# Side-chain choices in a minibinder for a putative antidote protein

The target is a putative addiction module antidote protein from Rhizobiaceae.

Target sequence: MAVETKKWDIVEHLNSDERIALFLEAVFEDGDPAVIAAAIGDVARARGMSQVAKDAGLSRENLYRALSEGGNPEFATIVKVVRAIGYDLTIVPHDAAAR

Starting binder sequence: SVEPWRRLVNMAERVLREVRERAGPGDAPNLKKLAAIVAELKAILERLEANPNLSGGEMREIHRSVRENLATAREIDQEGYEKLKAAYEEVLAQ

Predicted structure:
């Protein structure tokens, strides 16, 4: 099967609100914070980095660096970006047996 | 029937969790790819549940998408790929 190209871009798979929601759900389930931050960055790229930065009140450069792999964004940054991409953070009881 | 498709989705979620449990530094790109695969398979299941009479062309595109996702999963984790392949063979056998 010669379907694989030399480049795979996750943004091309985040092409609807449904895909984005399901992707974030999968990433947030017991995910490492760095992976979660990078995934939020992928969604920001899919939505448009310049527009997301504007809506979050951040420079485009700071948004990119904060949400890159190895970034350690402040929680306030996460809240602003999550709202800018169209979601709200909430909490649910943790089920330790599910781990 | 959508049941083999549901089992494929469940296997993809299991594979993601298993890879996450063994993940080390630098595995974030692969974990994100697996999460995108899970999202796509779930979207396919929801589409099939909502539309039992998809056209042959629509089904061909769905199967092409699944095969591309399996190829991506193989590059990430051979063991997980074998599990996904087996679950997908059940889809094809129906």
């Amino acid at each position: 099967m010669a379907v694989e190209t030399k480049k795979w871009d996750i943004v091309e798979h985040l092409n609807s609100d449904e895909r984005i929601a399901l992707f974030l759900e999968a990433v947030f389930e017991d995910g490492d914070p760095a992976v979660i931050a990078a995934a939020i960055g992928d969604v920001a790229r899919a939505r448009g980095m310049s527009q997301v930065a504007k809506d979050a009140g951040l420079s485009r450069e700071n948004l990119y660096r904060a949400l890159s792999e190895g970034g350690n964004p402040e929680f306030a940054t996460i809240v602003k970006v999550v709202r800018a991409i169209g979601y709200d953070l909430t909490i649910v009881p943790h089920d330790a047996a599910a781990r | 029937s959508v049941e083999p498709w549901r089992r494929l989705v469940n296997m993809a979620e299991r594979v993601l969790r298993e890879v996450r449990e063994r993940a080390g530094p630098g595995d974030a790109p692969n974990l994100k790819k697996l999460a995108a695969i899970v999202a796509e398979l779930k979207a396919i299941l929801e589409r099939l549940e909502a539309n039992p009479n998809l056209s042959g062309g629509e089904m061909r595109e769905i199967h092409r998408s699944v095969r591309e996702n399996l190829a991506t999963a193989r590059e990430i984790d051979q063991e997980g790929y074998e599990k996904l392949k087996a679950a997908y063979e059940e889809v094809l056998a129906q």

All structures and binding effects here come from computer predictions of the complex, not from measurement.

## Helix 2 beside target F23 and D42

The first step makes K32Y+A43R in the starting binder, our initial baseline. Predicted binding afterwards is greatly reduced. Binder K32 lies against target F23, A38 and A39 and forms a salt bridge with D42, while binder A43 only grazes the target. The variant has no reliable bound structure, so neither substitution can be singled out.

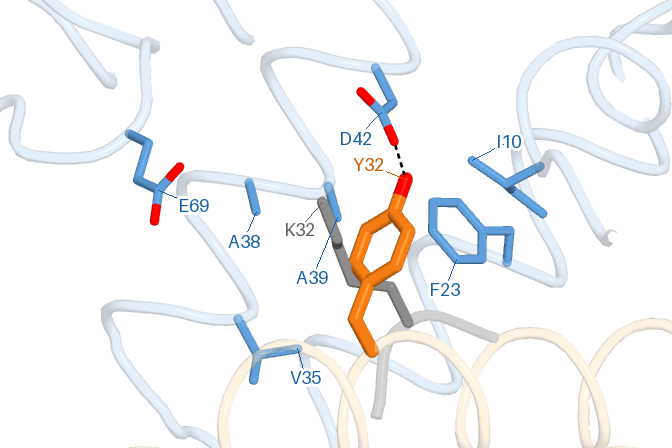
K32Y, with the old side chain gray, the new one orange, and target residues including F23 and D42 blue. The close-ups each come from a single predicted structure, whose polar contacts are dashed; some don't hold up in repeat predictions, and the text doesn't count them.

Next, L16V+K32S sharply decreases the binder's predicted affinity. Both side chains shrink: L16, on helix 1, normally touches target A26, and serine lacks the reach and charge of K32. Lost contact is a plausible cause, but the complex is too uncertain to check.

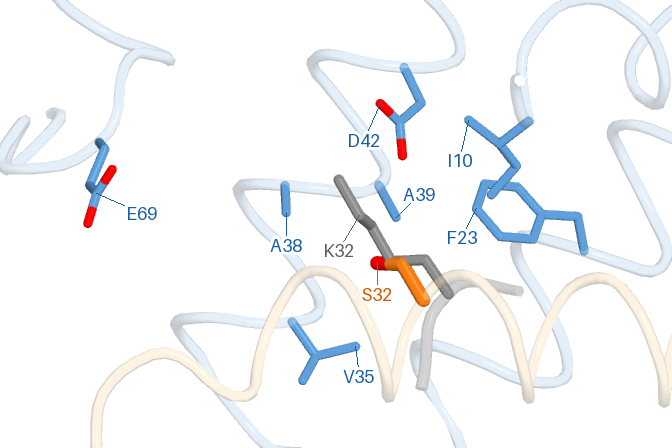
K32S near target F23, A38, A39 and D42.

Under K32H alone, the interface is expected to weaken. Histidine retains the packing, adds target I10, and hydrogen-bonds to target D42 and the V35 backbone. It is usually neutral, however, and these contacts may not repay the lost salt bridge here. The baseline keeps K32.

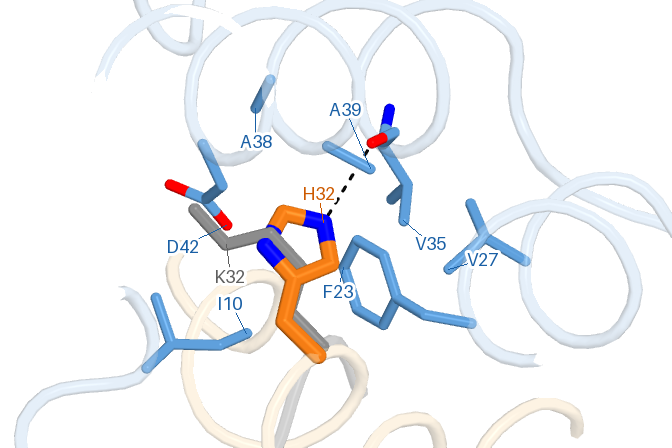
K32H among target I10, F23, V35 and D42.

## Along the target helix from R19 to D30

Predicted binding after E40R is greatly reduced. Binder E40, on helix 2, forms a salt bridge with target R19. Arginine would bring two positive charges together, which suggests repulsion, although the variant cannot be placed reliably.

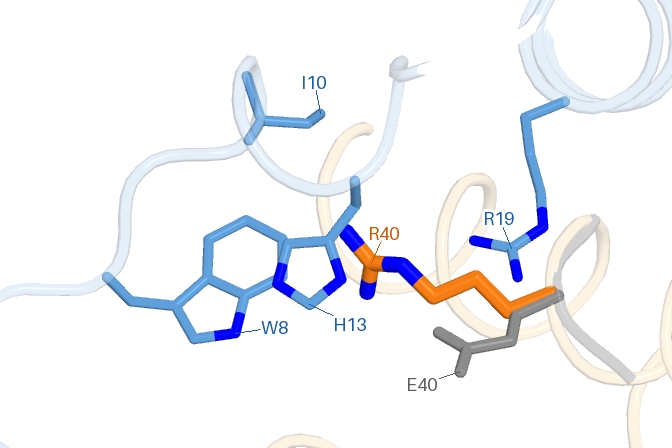
E40R, overlaid on the baseline's pose, near target H13 and R19.

Within helix 1, R20S strongly decreases the binder's computed affinity. R20 hydrogen-bonds to the backbone of target A26 and E29 and rests against D30. No dependable complex emerges with serine, which is probably too short to span that gap.

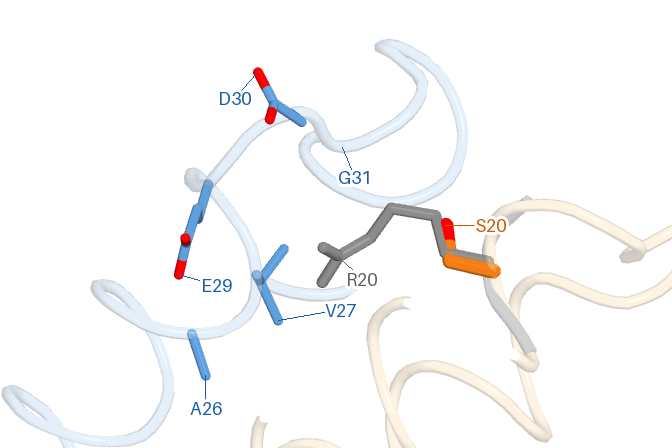
R20S, overlaid on the baseline's pose, near target A26, E29 and D30.

Under A39F, the modelled interface becomes much weaker. The methyl group of A39, on helix 2, sits against target L22 and F23. A phenyl ring suits such hydrophobic neighbors chemically but may not fit between them; the variant's placement is too uncertain to tell. The starting binder remains the baseline.

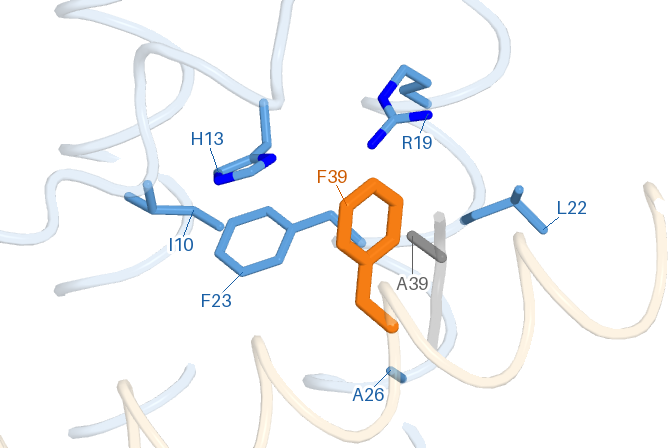
A39F near target L22, F23 and A26.

## The patch around target W8 and the flanking contacts

Predicted binding after A28M+A36L, both on helix 2, is essentially unchanged. Binder position 28 trades target E69 for A34, V35 and A38, and position 36 trades target I10 for W8, H13 and F23. Meanwhile, binder R20 exchanges its backbone hydrogen bonds for a salt bridge with target D30. The broader packing brings no clear net gain, and the pair is set aside.

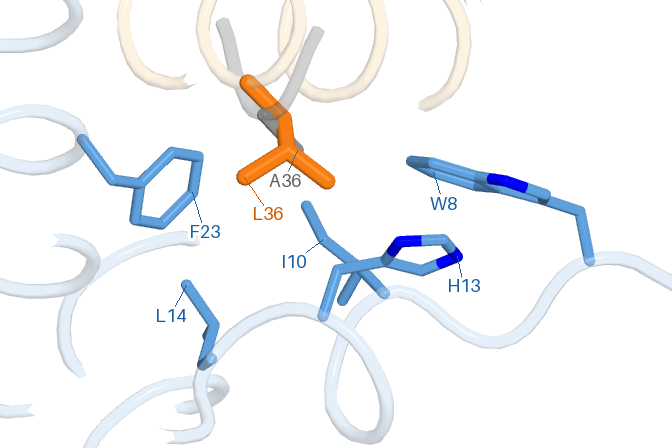
A36L among target W8, I10, H13 and F23.

The next step, E13K+A36L, increases predicted affinity. On helix 1, E13 has no stable partner, whereas K13 forms a salt bridge with target E29. Binder L36 again reaches target W8, H13 and F23, and binder R20 again switches to bridging target D30. Comparison with the previous step suggests that positive charge suits this acidic stretch, though neither substitution is tested alone. Both enter the baseline.

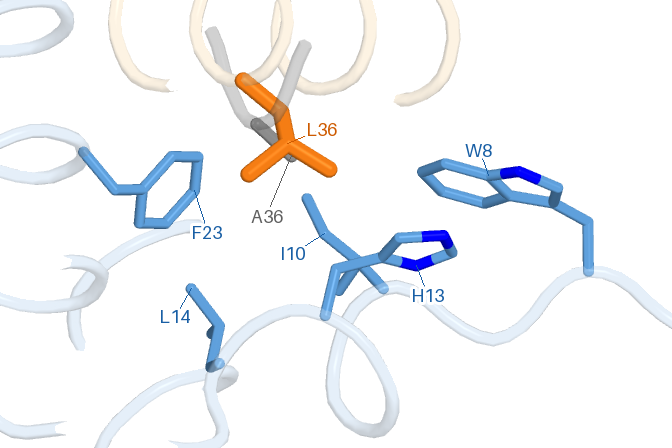
A36L with target W8, H13, L14 and F23.

Under E40D, the interface is predicted to strengthen. In the current baseline, binder E40 touches target R19 but no longer forms a salt bridge with it. Aspartate, one methylene shorter, restores the bridge, presumably by positioning the same charge better. Binder R20 also gains a bridge to target D32, and binder P29 and K32 reach target W8, while some other helix 2 packing is lost. D40 is carried forward.

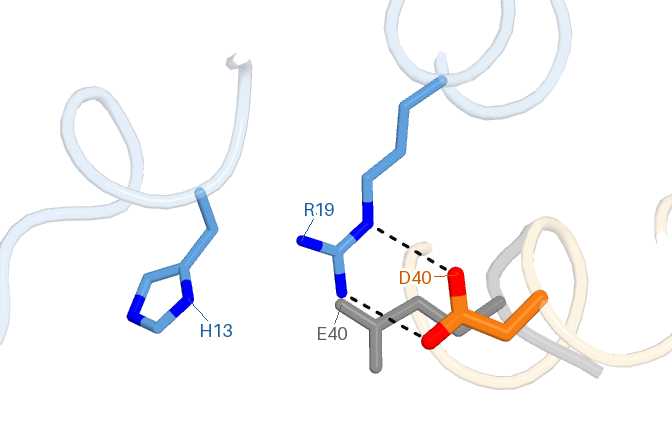
E40D beside target H13 and R19.

Computed binding after A28M alone is improved. Binder A28 by now has no consistent target contact, while the longer, flexible methionine reaches target V35, A38 and E69. This added packing probably explains the gain, and M28 joins the baseline. The same substitution was earlier part of a neutral pair, so a paired result need not describe each member in every background.

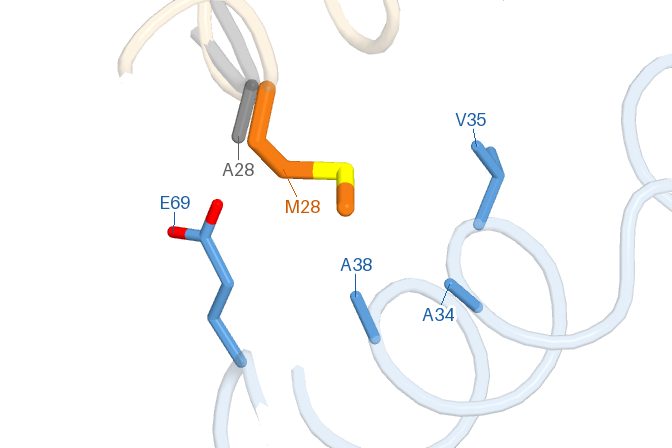
A28M near target A34, V35, A38 and E69.

## Salt bridges and the packing around them

Within helix 2, K32M+E46R leaves predicted affinity about the same. M32 gives up the bridge to target D42 but lies against target I10, F23, V35, A38 and A39. R46 touches target L22 and removes a negative charge from the vicinity of target E18 and E25. Gains and losses may cancel, and the baseline stands.

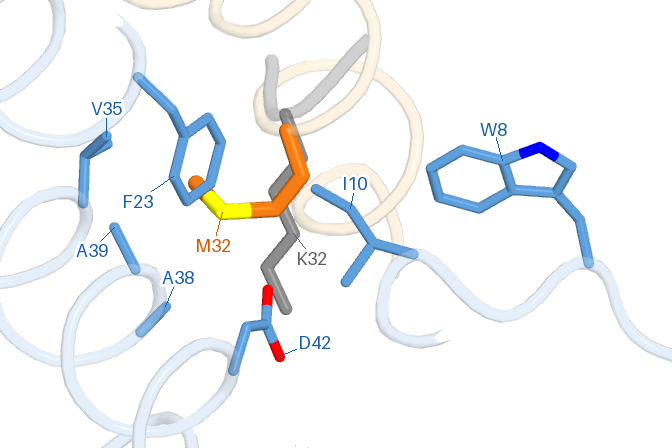
K32M among target I10, F23, V35 and D42.

Under K13Y, the modelled interface becomes neither clearly stronger nor weaker. Tyrosine loses the salt bridge to target E29 but rests against both A26 and E29 of the target. Ring packing may stand in for charge pairing, so a positive charge seems optional here. K13 stays.

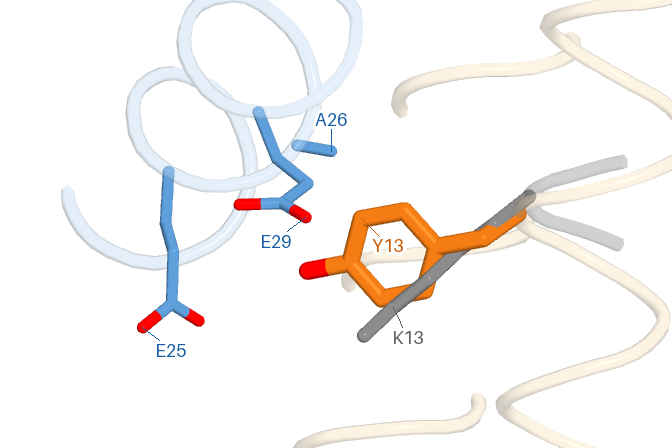
K13Y near target E25, A26 and E29.

Predicted binding after L31F+L36M is reduced. On helix 2, F31 makes fuller contact with target V35, which L31 only brushes. M36 keeps target I10, H13 and F23 but exchanges W8 for R19. Methionine may fit this patch less well than leucine, or the added ring may be awkward; the pair cannot distinguish these, and neither is kept.

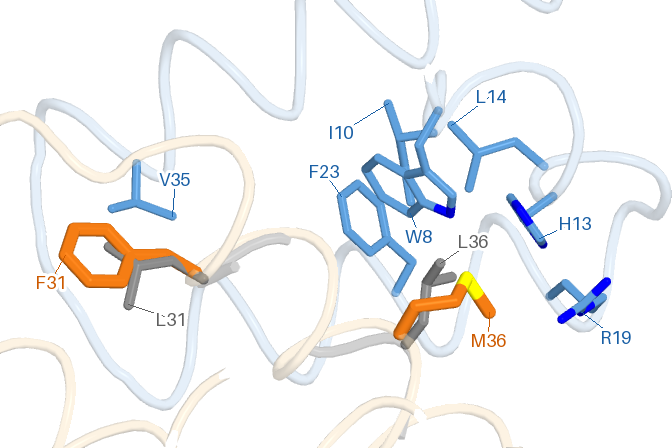
L31F+L36M near target W8, R19, F23 and V35.

The D40W substitution decreases the binder's expected affinity. Tryptophan lies against target R19 but cannot form aspartate's salt bridge. Together with E40R and E40D, this points to a preference for well-placed negative charge, and the baseline retains D40.

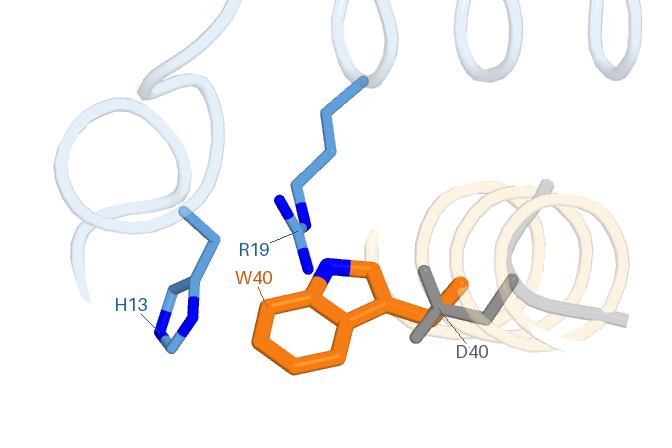
D40W beside target H13 and R19.

Under K32W, predicted interface strength is about level with the baseline. Lysine contacts target W8 and I10 and bridges to D42. Tryptophan keeps the first two, adds target F23, V27, V35, A38 and A39, and hydrogen-bonds to D42. Extensive packing appears to compensate for the missing charge without surpassing it, so K32 stays.

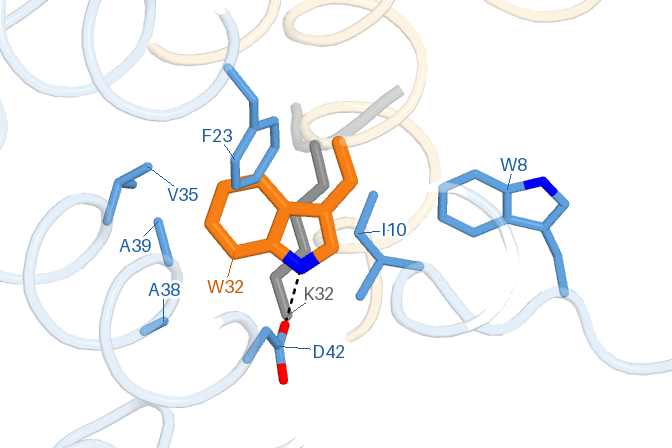
K32W among target W8, I10, F23 and D42.

Predicted binding after L36V+K42E is greatly reduced. The smaller V36 touches the same target residues as leucine. Binder position 42, also on helix 2, still touches target L22, but its salt bridge with target E25 becomes a meeting of negative charges. Binder K13 also loses its bridge to target E29. Repulsion is a likely contributor, though valine may share the cost. Neither substitution is kept.

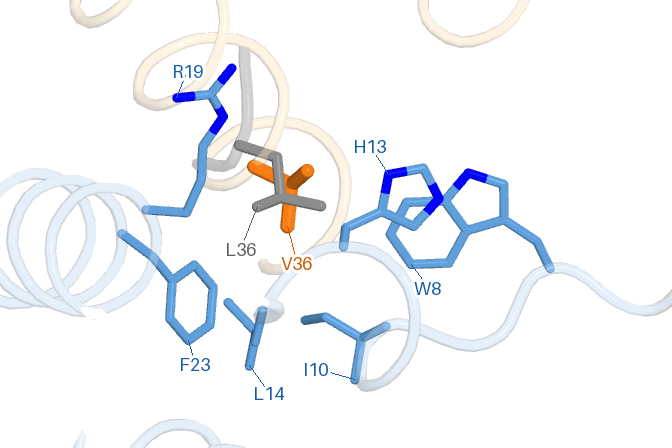
L36V among target W8, I10, H13 and F23.

## The interface as a whole

The best design in the series carries E13K+A28M+A36L+E40D and is predicted to bind far better than the start.

Final binder sequence: SVEPWRRLVNMAKRVLREVRERAGPGDMPNLKKLALIVADLKAILERLEANPNLSGGEMREIHRSVRENLATAREIDQEGYEKLKAAYEEVLAQ

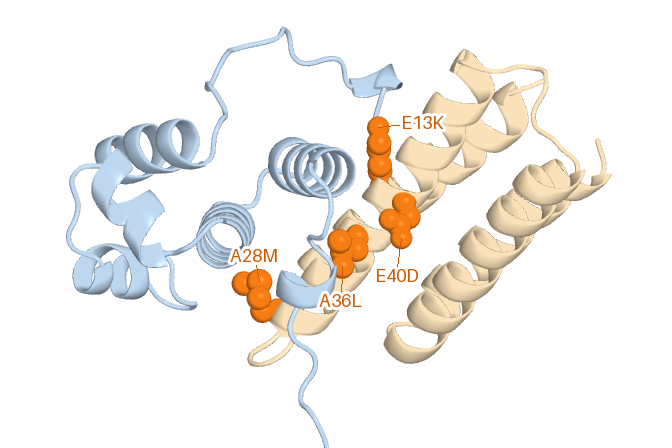
The final complex, with the target pale blue, the binder pale orange, and side chains that differ from the start as orange spheres.

The predictions favor hydrophobic packing from binder helix 2, flanked by complementary charges. Methionine at 28 reaches target V35 and A38, leucine at 36 covers target W8, I10, H13 and F23, and a small alanine at 39 sits against target L22 and F23. Binder position 32 does well with lysine facing target D42, although tryptophan, or methionine alongside E46R, performs comparably in the final background.

Around this core, the models favor binder aspartate at 40 opposite target R19, arginine at 20 beside target D30 and D32, lysine or tyrosine at 13 against target E29, and probably lysine at 42 near target E25. They argue against shortening binder R20 to serine, placing histidine at 32 or a bulky ring at 39, and giving up the negative charge at 40. Above all at 40, and probably at 42, they disfavor a charge that matches the target residue across the interface.